Editing a minibinder against a Gemmiger helix-turn-helix protein

The target was a sigma factor-like helix-turn-helix DNA-binding protein from Gemmiger, or possibly one domain of it: MDRTQREQTEEKIQWLSRYRKALRRQQLLAMDLEQARGMVLCHAPAVDGMPRASGHSDRTGRAAERLMRAETRCAAAAADTHRIRSEVQWSISTVFDPTQRELLRRRYLLGQTLTEISEQMHLEYRWVRRLHRKAVLRAVTELPPAS

The starting design was a minibinder of 94 residues: SKILKILKKIEKIVKKYIKNKKILKEAIKELKEKKKEVKKPNFDKKEGKKLIKEILRLSLNVVIKSGLSNEKIDKFFDEVYEEIFKLKAEVEKL

Backbone model:
Amino acid sequence: MDRTQREQTEEKIQWLSRYRKALRRQQLLAMDLEQARGMVLCHAPAVDGMPRASGHSDRTGRAAERLMRAETRCAAAAADTHRIRSEVQWSISTVFDPTQRELLRRRYLLGQTLTEISEQMHLEYRWVRRLHRKAVLRAVTELPPAS
Amino acid sequence: SKILKILKKIEKIVKKYIKNKKILKEAIKELKEKKKEVKKPNFDKKEGKKLIKEILRLSLNVVIKSGLSNEKIDKFFDEVYEEIFKLKAEVEKL
Repeated sequence: MDRTQREQTEEKIQWLSRYRKALRRQQLLAMDLEQARGMVLCHAPAVDGMPRASGHSDRTGRAAERLMRAETRCAAAAADTHRIRSEVQWSISTVFDPTQRELLRRRYLLGQTLTEISEQMHLEYRWVRRLHRKAVLRAVTELPPAS
Repeated sequence: SKILKILKKIEKIVKKYIKNKKILKEAIKELKEKKKEVKKPNFDKKEGKKLIKEILRLSLNVVIKSGLSNEKIDKFFDEVYEEIFKLKAEVEKL
């Protein structure tokens, strides 16, 4: 009875949560990028004037490669995040009720907690919990097939 | 017909937001085909429900391909879905 609907609700919550998860992954990759930029600065050609054989060239080359990979991963993550946000917004838009749509936007795009939503929308917390469950079940979380 | 007016409005909304010429051309072509189908005398509630699904698909596809900002995506969906809900109401009358 309620187990199947509870499982469907959890699956839809996981699907709708993809945007905030993608943002967090993007933030982590941005931190990796900043670390990679710092490594390039630390491995710039030495100013001490002492030649180094292949060791110096290998370290500079490896730092440059790490930087390029970090840049590529960040760009890919940004594109993924933008696509996922479009999909989540599309799903939210399938919900007819404007109050339910606003709740879903606050929850799954803005990342507000149900407590924050209760405060911001001036709704009683238990009502917000019930609206959230209804809104999640009504959102279409299956992408339309290609024609 | 009211359904045809809704499709014309959706076309205007797509033109307003979608600037990529290739994406726009493809979307307009699809919408023109749907307008032709709506004009056929055999257009019924079953065909209307199919149209709604096709407009839902089109709205997502143009946004994903277009590279719009998040702000423009949100405004686009707000405007299009207002028309989609009207479309659903009109299809129920068939």

Nothing here was measured; every structure and every outcome is a computed prediction.

The site ran along a target helix from His82 to Thr94, with Trp90 near its middle, and took in loop residues at Phe96 and around Pro144 in the tail. From the binder's third helix, Leu56 made a backbone hydrogen bond to target Trp90, Arg57 lay against the tail, and Leu60 sat among target Glu87, Trp90 and Pro144. In the loop that followed, binder Leu68 made a backbone hydrogen bond to target His82.

The binder's fourth helix followed the target helix. Its Asn70 and Ile73 rested on target Arg85 and His82 respectively, and its Asp74 formed a salt bridge with Arg85. Farther along, binder Phe77 and Tyr81 met target Trp90 and its neighbors, and binder Phe85 reached target Phe96. Each variant was made from the best design so far, the incumbent, and compared with it.

L60M and F85M, when placed together in the starting design, shifted predicted binding very unfavorably. Binder Leu60 had nestled beside target Trp90, and binder Phe85 against target Phe96, but with the methionines the binder could not be placed reliably. Trading a branched side chain and a flat ring for flexible chains may have loosened the fit, though neither edit can be blamed separately. The starting design stayed.

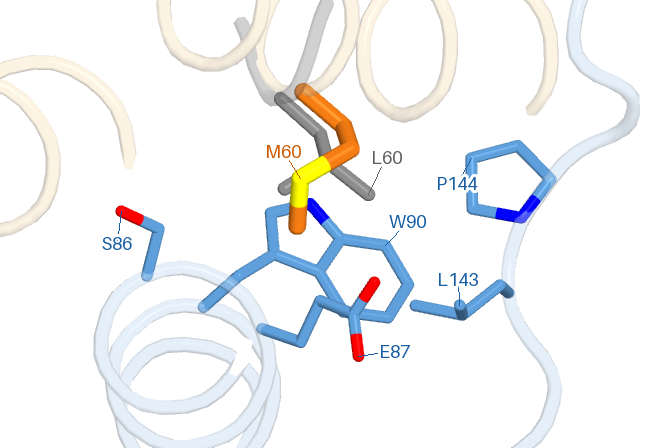
L60M is shown with the old side chain in gray, the new one in orange, and target Ser86, Glu87, Trp90, Leu143 and Pro144 in blue. The close-ups each come from a single predicted structure, whose polar contacts are dashed; the text goes by what most predictions agree on, which may be fewer bonds.

If I had to sum up the prediction for K88L in a word, it'd be worse, and by a wide margin. Lys88, on the binder's fourth helix, had no consistent contact with the target, and the leucine variant had no dependable arrangement on it. The contacts did not explain the loss, and the edit was dropped.

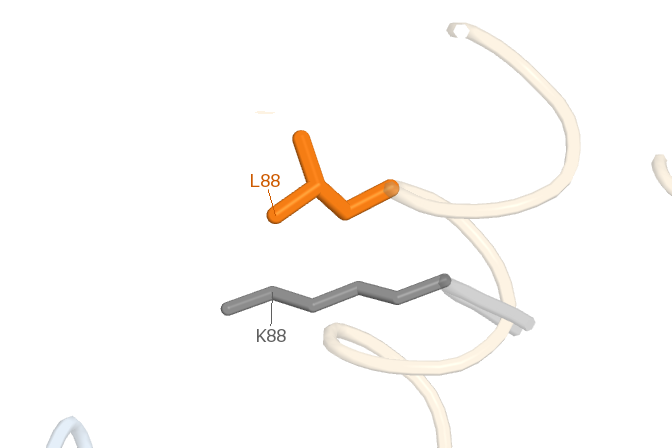
K88L is shown with no target residue near enough to draw.

When L68Q was applied, the hold on the target was expected to weaken. Glutamine in the binder's loop kept the backbone hydrogen bond to target His82, which needs no particular side chain, and binder Arg57 even picked up packing against target Pro145. Nothing in those contacts accounted for the decline. Leucine stayed.

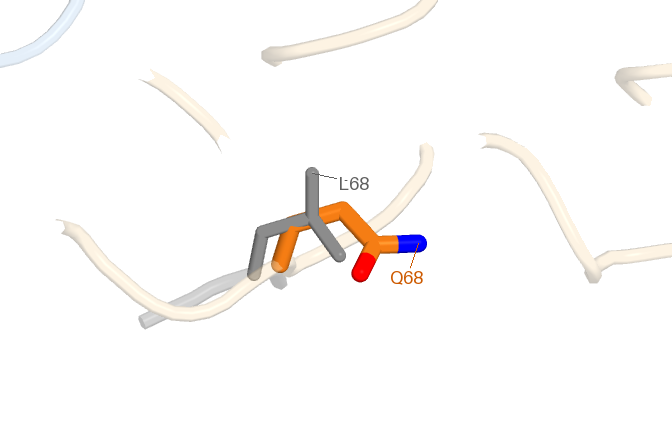
L68Q is shown without target residues, as none lay close enough.

L68T, when placed in the incumbent, moved modelled binding in an unfavorable direction. The backbone bond to target His82 survived again, but binder Leu60 exchanged target Pro144 for Ser86, and binder Ile73 gained target Gln89. Threonine branches close to the backbone and may have nudged the loop and its flanking helices, at some cost to the grip on the target's tail. It was not kept.

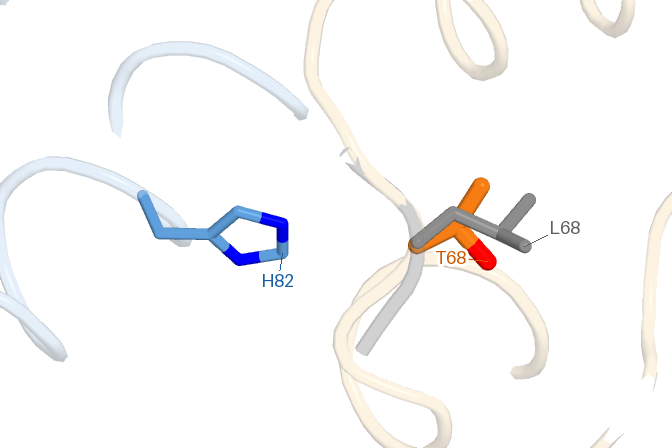
L68T is shown beside target His82.

In a word, the forecast for D78K was worse. This edit reversed a charge on the binder's fourth helix, yet neither aspartate nor lysine touched the target steadily. Target Arg105 was in the vicinity, so a less welcome electrostatic environment is one possible reading, though no direct contact supported it. The incumbent stood.

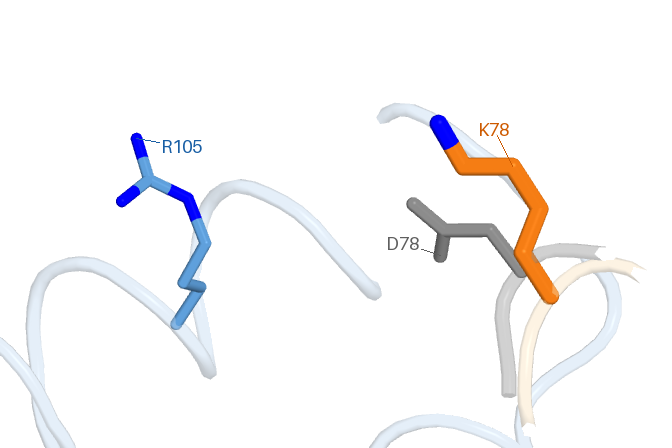
D78K is shown with target Arg105.

With I73V applied, binding was predicted to strengthen. Isoleucine, early in the binder's fourth helix, had leaned on target His82, whereas valine settled against target Ser86, a turn farther along. Valine keeps the branched, nonpolar character with one carbon fewer, which may have let the helices sit together more comfortably. This variant became the incumbent.

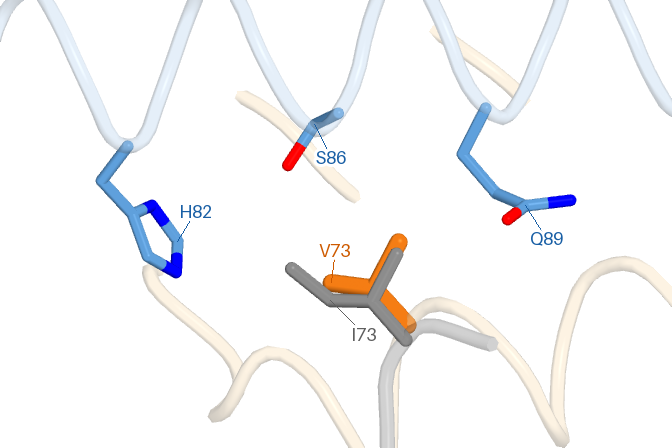
I73V is shown with target His82, Ser86 and Gln89.

L68S and V73R, when introduced together, shifted computed binding sharply for the worse. Binder Leu68 had bonded to target His82 and binder Val73 had rested on target Ser86, but the variant gave no trustworthy complex to inspect. A long, positive arginine could be awkward in a close-packed spot near target Arg85, although its effect could not be separated from that of the serine. Both were discarded.

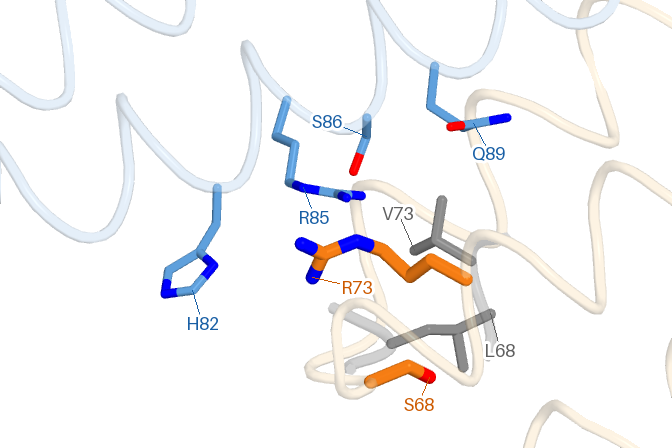
V73R and L68S are shown with target His82, Arg85, Ser86 and Gln89.

If I had to sum up L56Q and N61H in a word, the prediction would be better. Both lay on the binder's third helix. Gln56 kept leucine's backbone hydrogen bond to target Trp90, while His61 grazed target Ala146 where asparagine had grazed Pro145. Between them, the unedited binder Ser59 gained a hydrogen bond to target Trp90, whose ring carries an NH able to partner a hydroxyl. A small settling of the helix may explain the gain, but neither edit was tested alone. Both were carried forward.

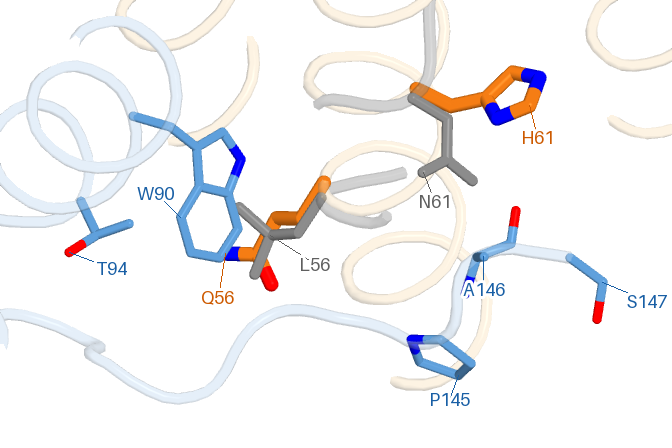
L56Q and N61H are shown with target Trp90, Thr94, Pro145, Ala146 and Ser147.

When Y81V was applied, binding was expected to persist about unchanged. Binder Tyr81 had hydrogen bonded to target Trp90 and lain against Ser93 and Thr94; the smaller valine touched target Ser93 and Arg101. Elsewhere, binder Ser59 lost its bond to Trp90, binder Asp74 went from packing against target Gln89 to hydrogen bonding with it, and binder Phe77 and Phe85 gained target Ser93 and Val95 respectively. The gains seem to have offset the losses, and the incumbent kept its tyrosine.

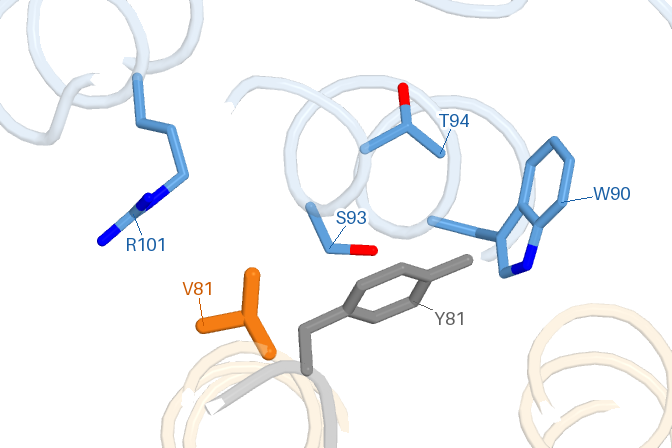
Y81V is shown with target Trp90, Ser93, Thr94 and Arg101.

Q56W, when placed in the incumbent, shifted predicted binding unfavorably. The binder's new tryptophan retained the backbone bond to target Trp90 and reached target Val140, but the bond from binder Ser59 to Trp90 disappeared. Accommodating the bulky ring may have disturbed the third helix more than the added nonpolar contact was worth. Glutamine remained.

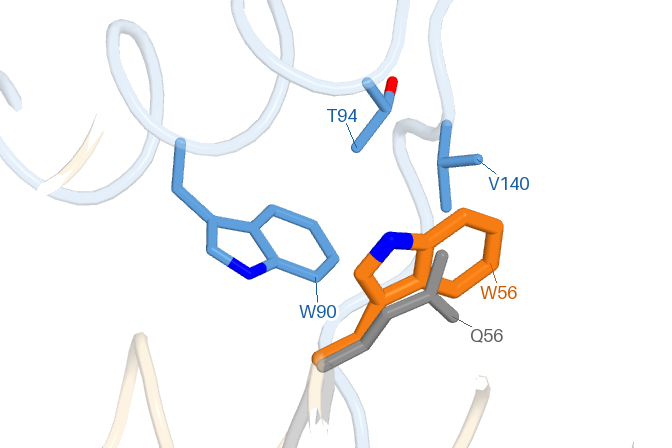
Q56W is shown with target Trp90, Thr94 and Val140.

My short summary of the computed result for N70W would be much worse. At the start of the binder's fourth helix, Asn70 had hydrogen bonded to target His82 and rested against Arg85. With tryptophan there, no convincing placement of the binder emerged. The large ring probably could neither fit the same space nor reproduce the small amide's bond, and the edit was dropped.

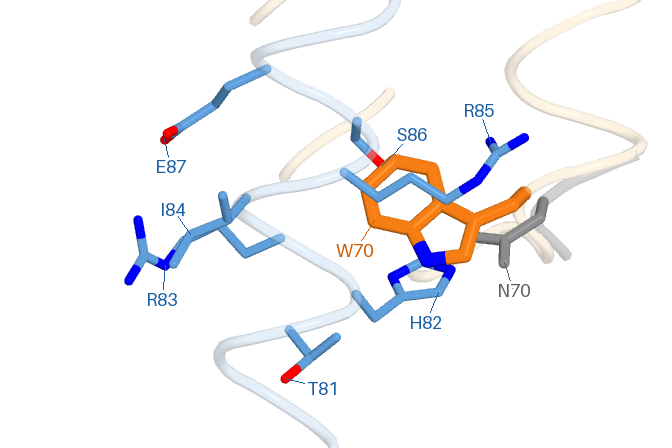
N70W is laid onto the earlier design's pose, with target residues Thr81 through Glu87.

Once L68V was applied, the modelled association weakened. Valine made the same backbone bond to target His82 as binder Leu68 had, so the contacts offered no explanation. Simply staying nonpolar was apparently not enough at this loop position, and leucine was retained.

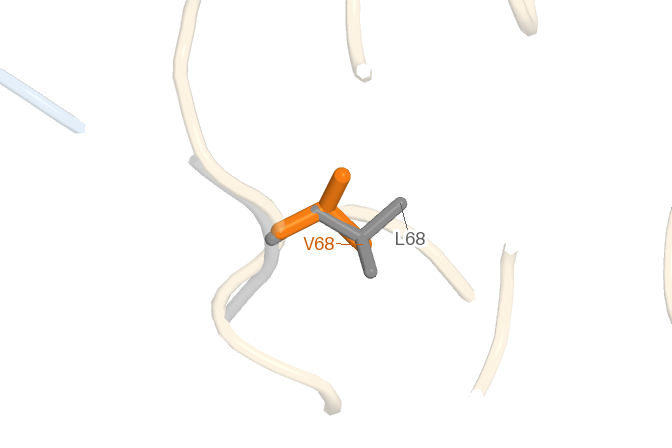
L68V is shown with no target residue within drawing range.

Y81F, when placed in the incumbent, shifted predicted binding favorably. Removing the hydroxyl cost binder residue 81 its hydrogen bond to target Trp90, but the ring now packed against that tryptophan while still covering target Ser93 and Thr94. A hydroxyl must give up water to enter an interface, so its bond may have been worth less than direct contact between the rings. This variant became the incumbent.

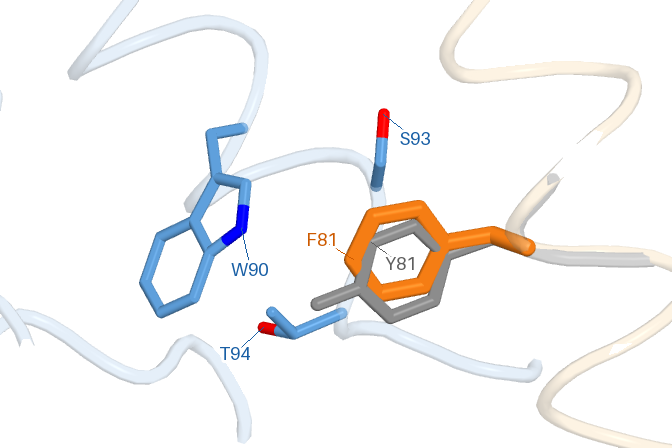
Y81F is shown with target Trp90, Ser93 and Thr94.

If I had to sum up L68Q in this newer background, the prediction would be neutral. The binder's backbone bond to target His82 was present before and after. The same edit had hurt the starting design, which suggests that its cost depended on the surrounding sequence, though the contacts did not show how. With no clear gain, Leu68 stayed.

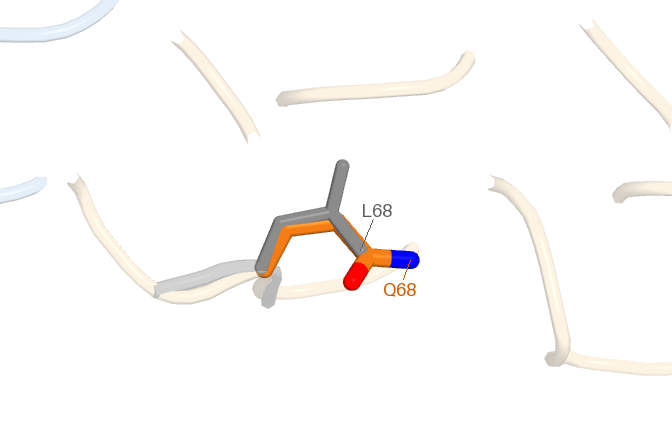
L68Q is shown with no target residue close enough to include.

When L68Y and F77T were applied together, binding was expected to weaken. Binder Tyr68 kept the backbone bond to target His82. Binder Phe77 had covered target Gln89 and Trp90, while threonine still touched Trp90 and hydrogen bonded to Gln89 and Ser93. On the binder's third helix, Leu60 traded target Glu87 for Leu143, Ile64 picked up Glu87, and Gln56 lost its backbone bond to Trp90. The new polar bonds may not have repaid the loss of a broad ring, but the loop edit could also have been responsible. Neither was kept.

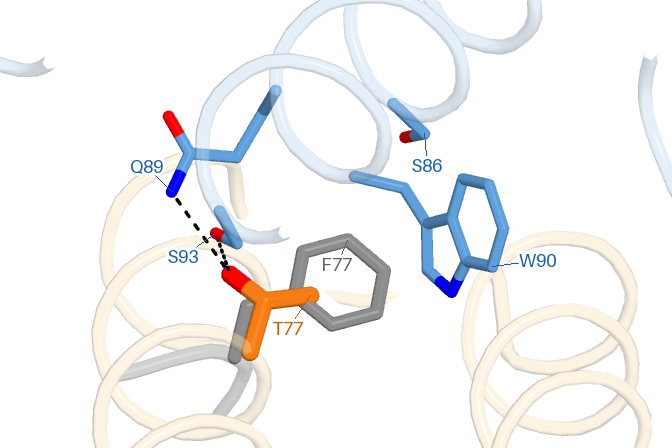
F77T is shown with target Ser86, Gln89, Trp90 and Ser93.

F81W, when put into the incumbent, moved computed binding unfavorably. Like phenylalanine, tryptophan lay against target Trp90, Ser93 and Thr94. Binder Leu60 gained target Leu143 and binder Asp78 bonded to target Ser93, but binder Gln56 now merely packed against Trp90 and lost its backbone hydrogen bond. The larger ring may have shifted the fit around that target residue, so Phe81 stayed.

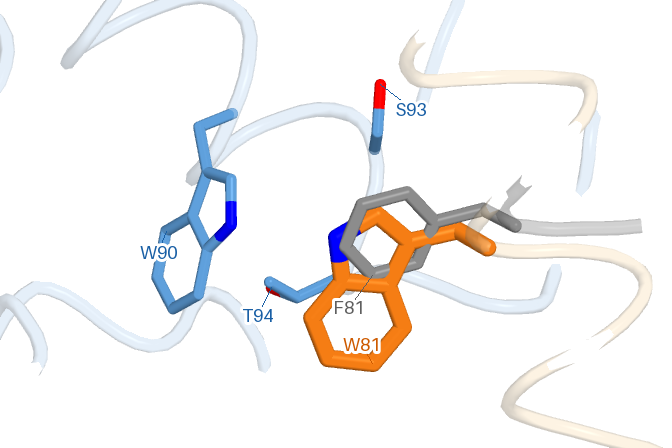
F81W is shown with target Trp90, Ser93 and Thr94.

The best design overall carried L56Q, N61H, I73V and Y81F: SKILKILKKIEKIVKKYIKNKKILKEAIKELKEKKKEVKKPNFDKKEGKKLIKEIQRLSLHVVIKSGLSNEKVDKFFDEVFEEIFKLKAEVEKL

It was predicted to bind far better than the starting design, and its interface was modelled with confidence. In that complex, binder His61 hydrogen bonded to the backbone of target Ala146, binder Ile64 rested on target Arg83, and binder Phe85 spread across target Thr94, Val95 and Phe96.

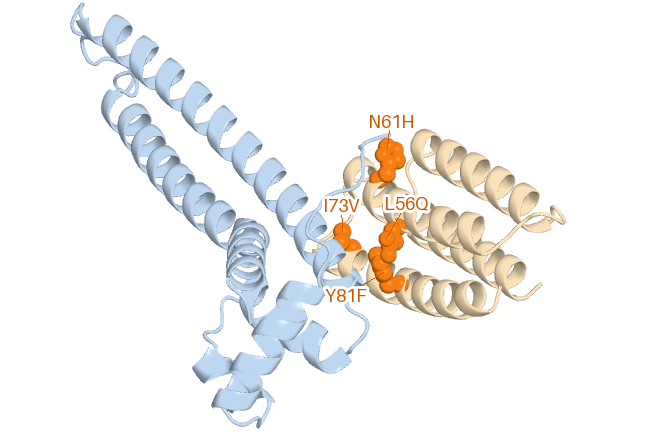
The whole final complex is shown with the target in pale blue, the binder in pale orange, and the side chains that differ from the start as orange spheres.

Taken together, the predictions favored a binder that surrounded target Trp90, with nonpolar packing from Leu60, Phe77 and Phe81 and hydrogen bonds from Ser59 and the backbone of residue 56. Phenylalanine did best at binder position 81, where valine roughly matched tyrosine and tryptophan fell short of phenylalanine. Gln56 and His61 were favored as a pair. Toward one end of the site, the preferred binder had a compact valine at 73 against target Ser86, a small polar Asn70 at target His82, and an acidic Asp74, never itself edited, paired with target Arg85. At the other end it kept the aromatic Phe85 by target Phe96. Nothing tried beat leucine at binder position 68, even though its bond came from the backbone.

The predictions argued against tryptophan at binder positions 56, 70 and 81, and against the paired edits L60M with F85M, L68S with V73R, and L68Y with F77T. They also favored leaving binder Asp78 and Lys88 alone, despite their lack of steady contact. Added contacts were no guarantee of a better prediction, especially when they came at the expense of the third helix's hydrogen bonds to target Trp90.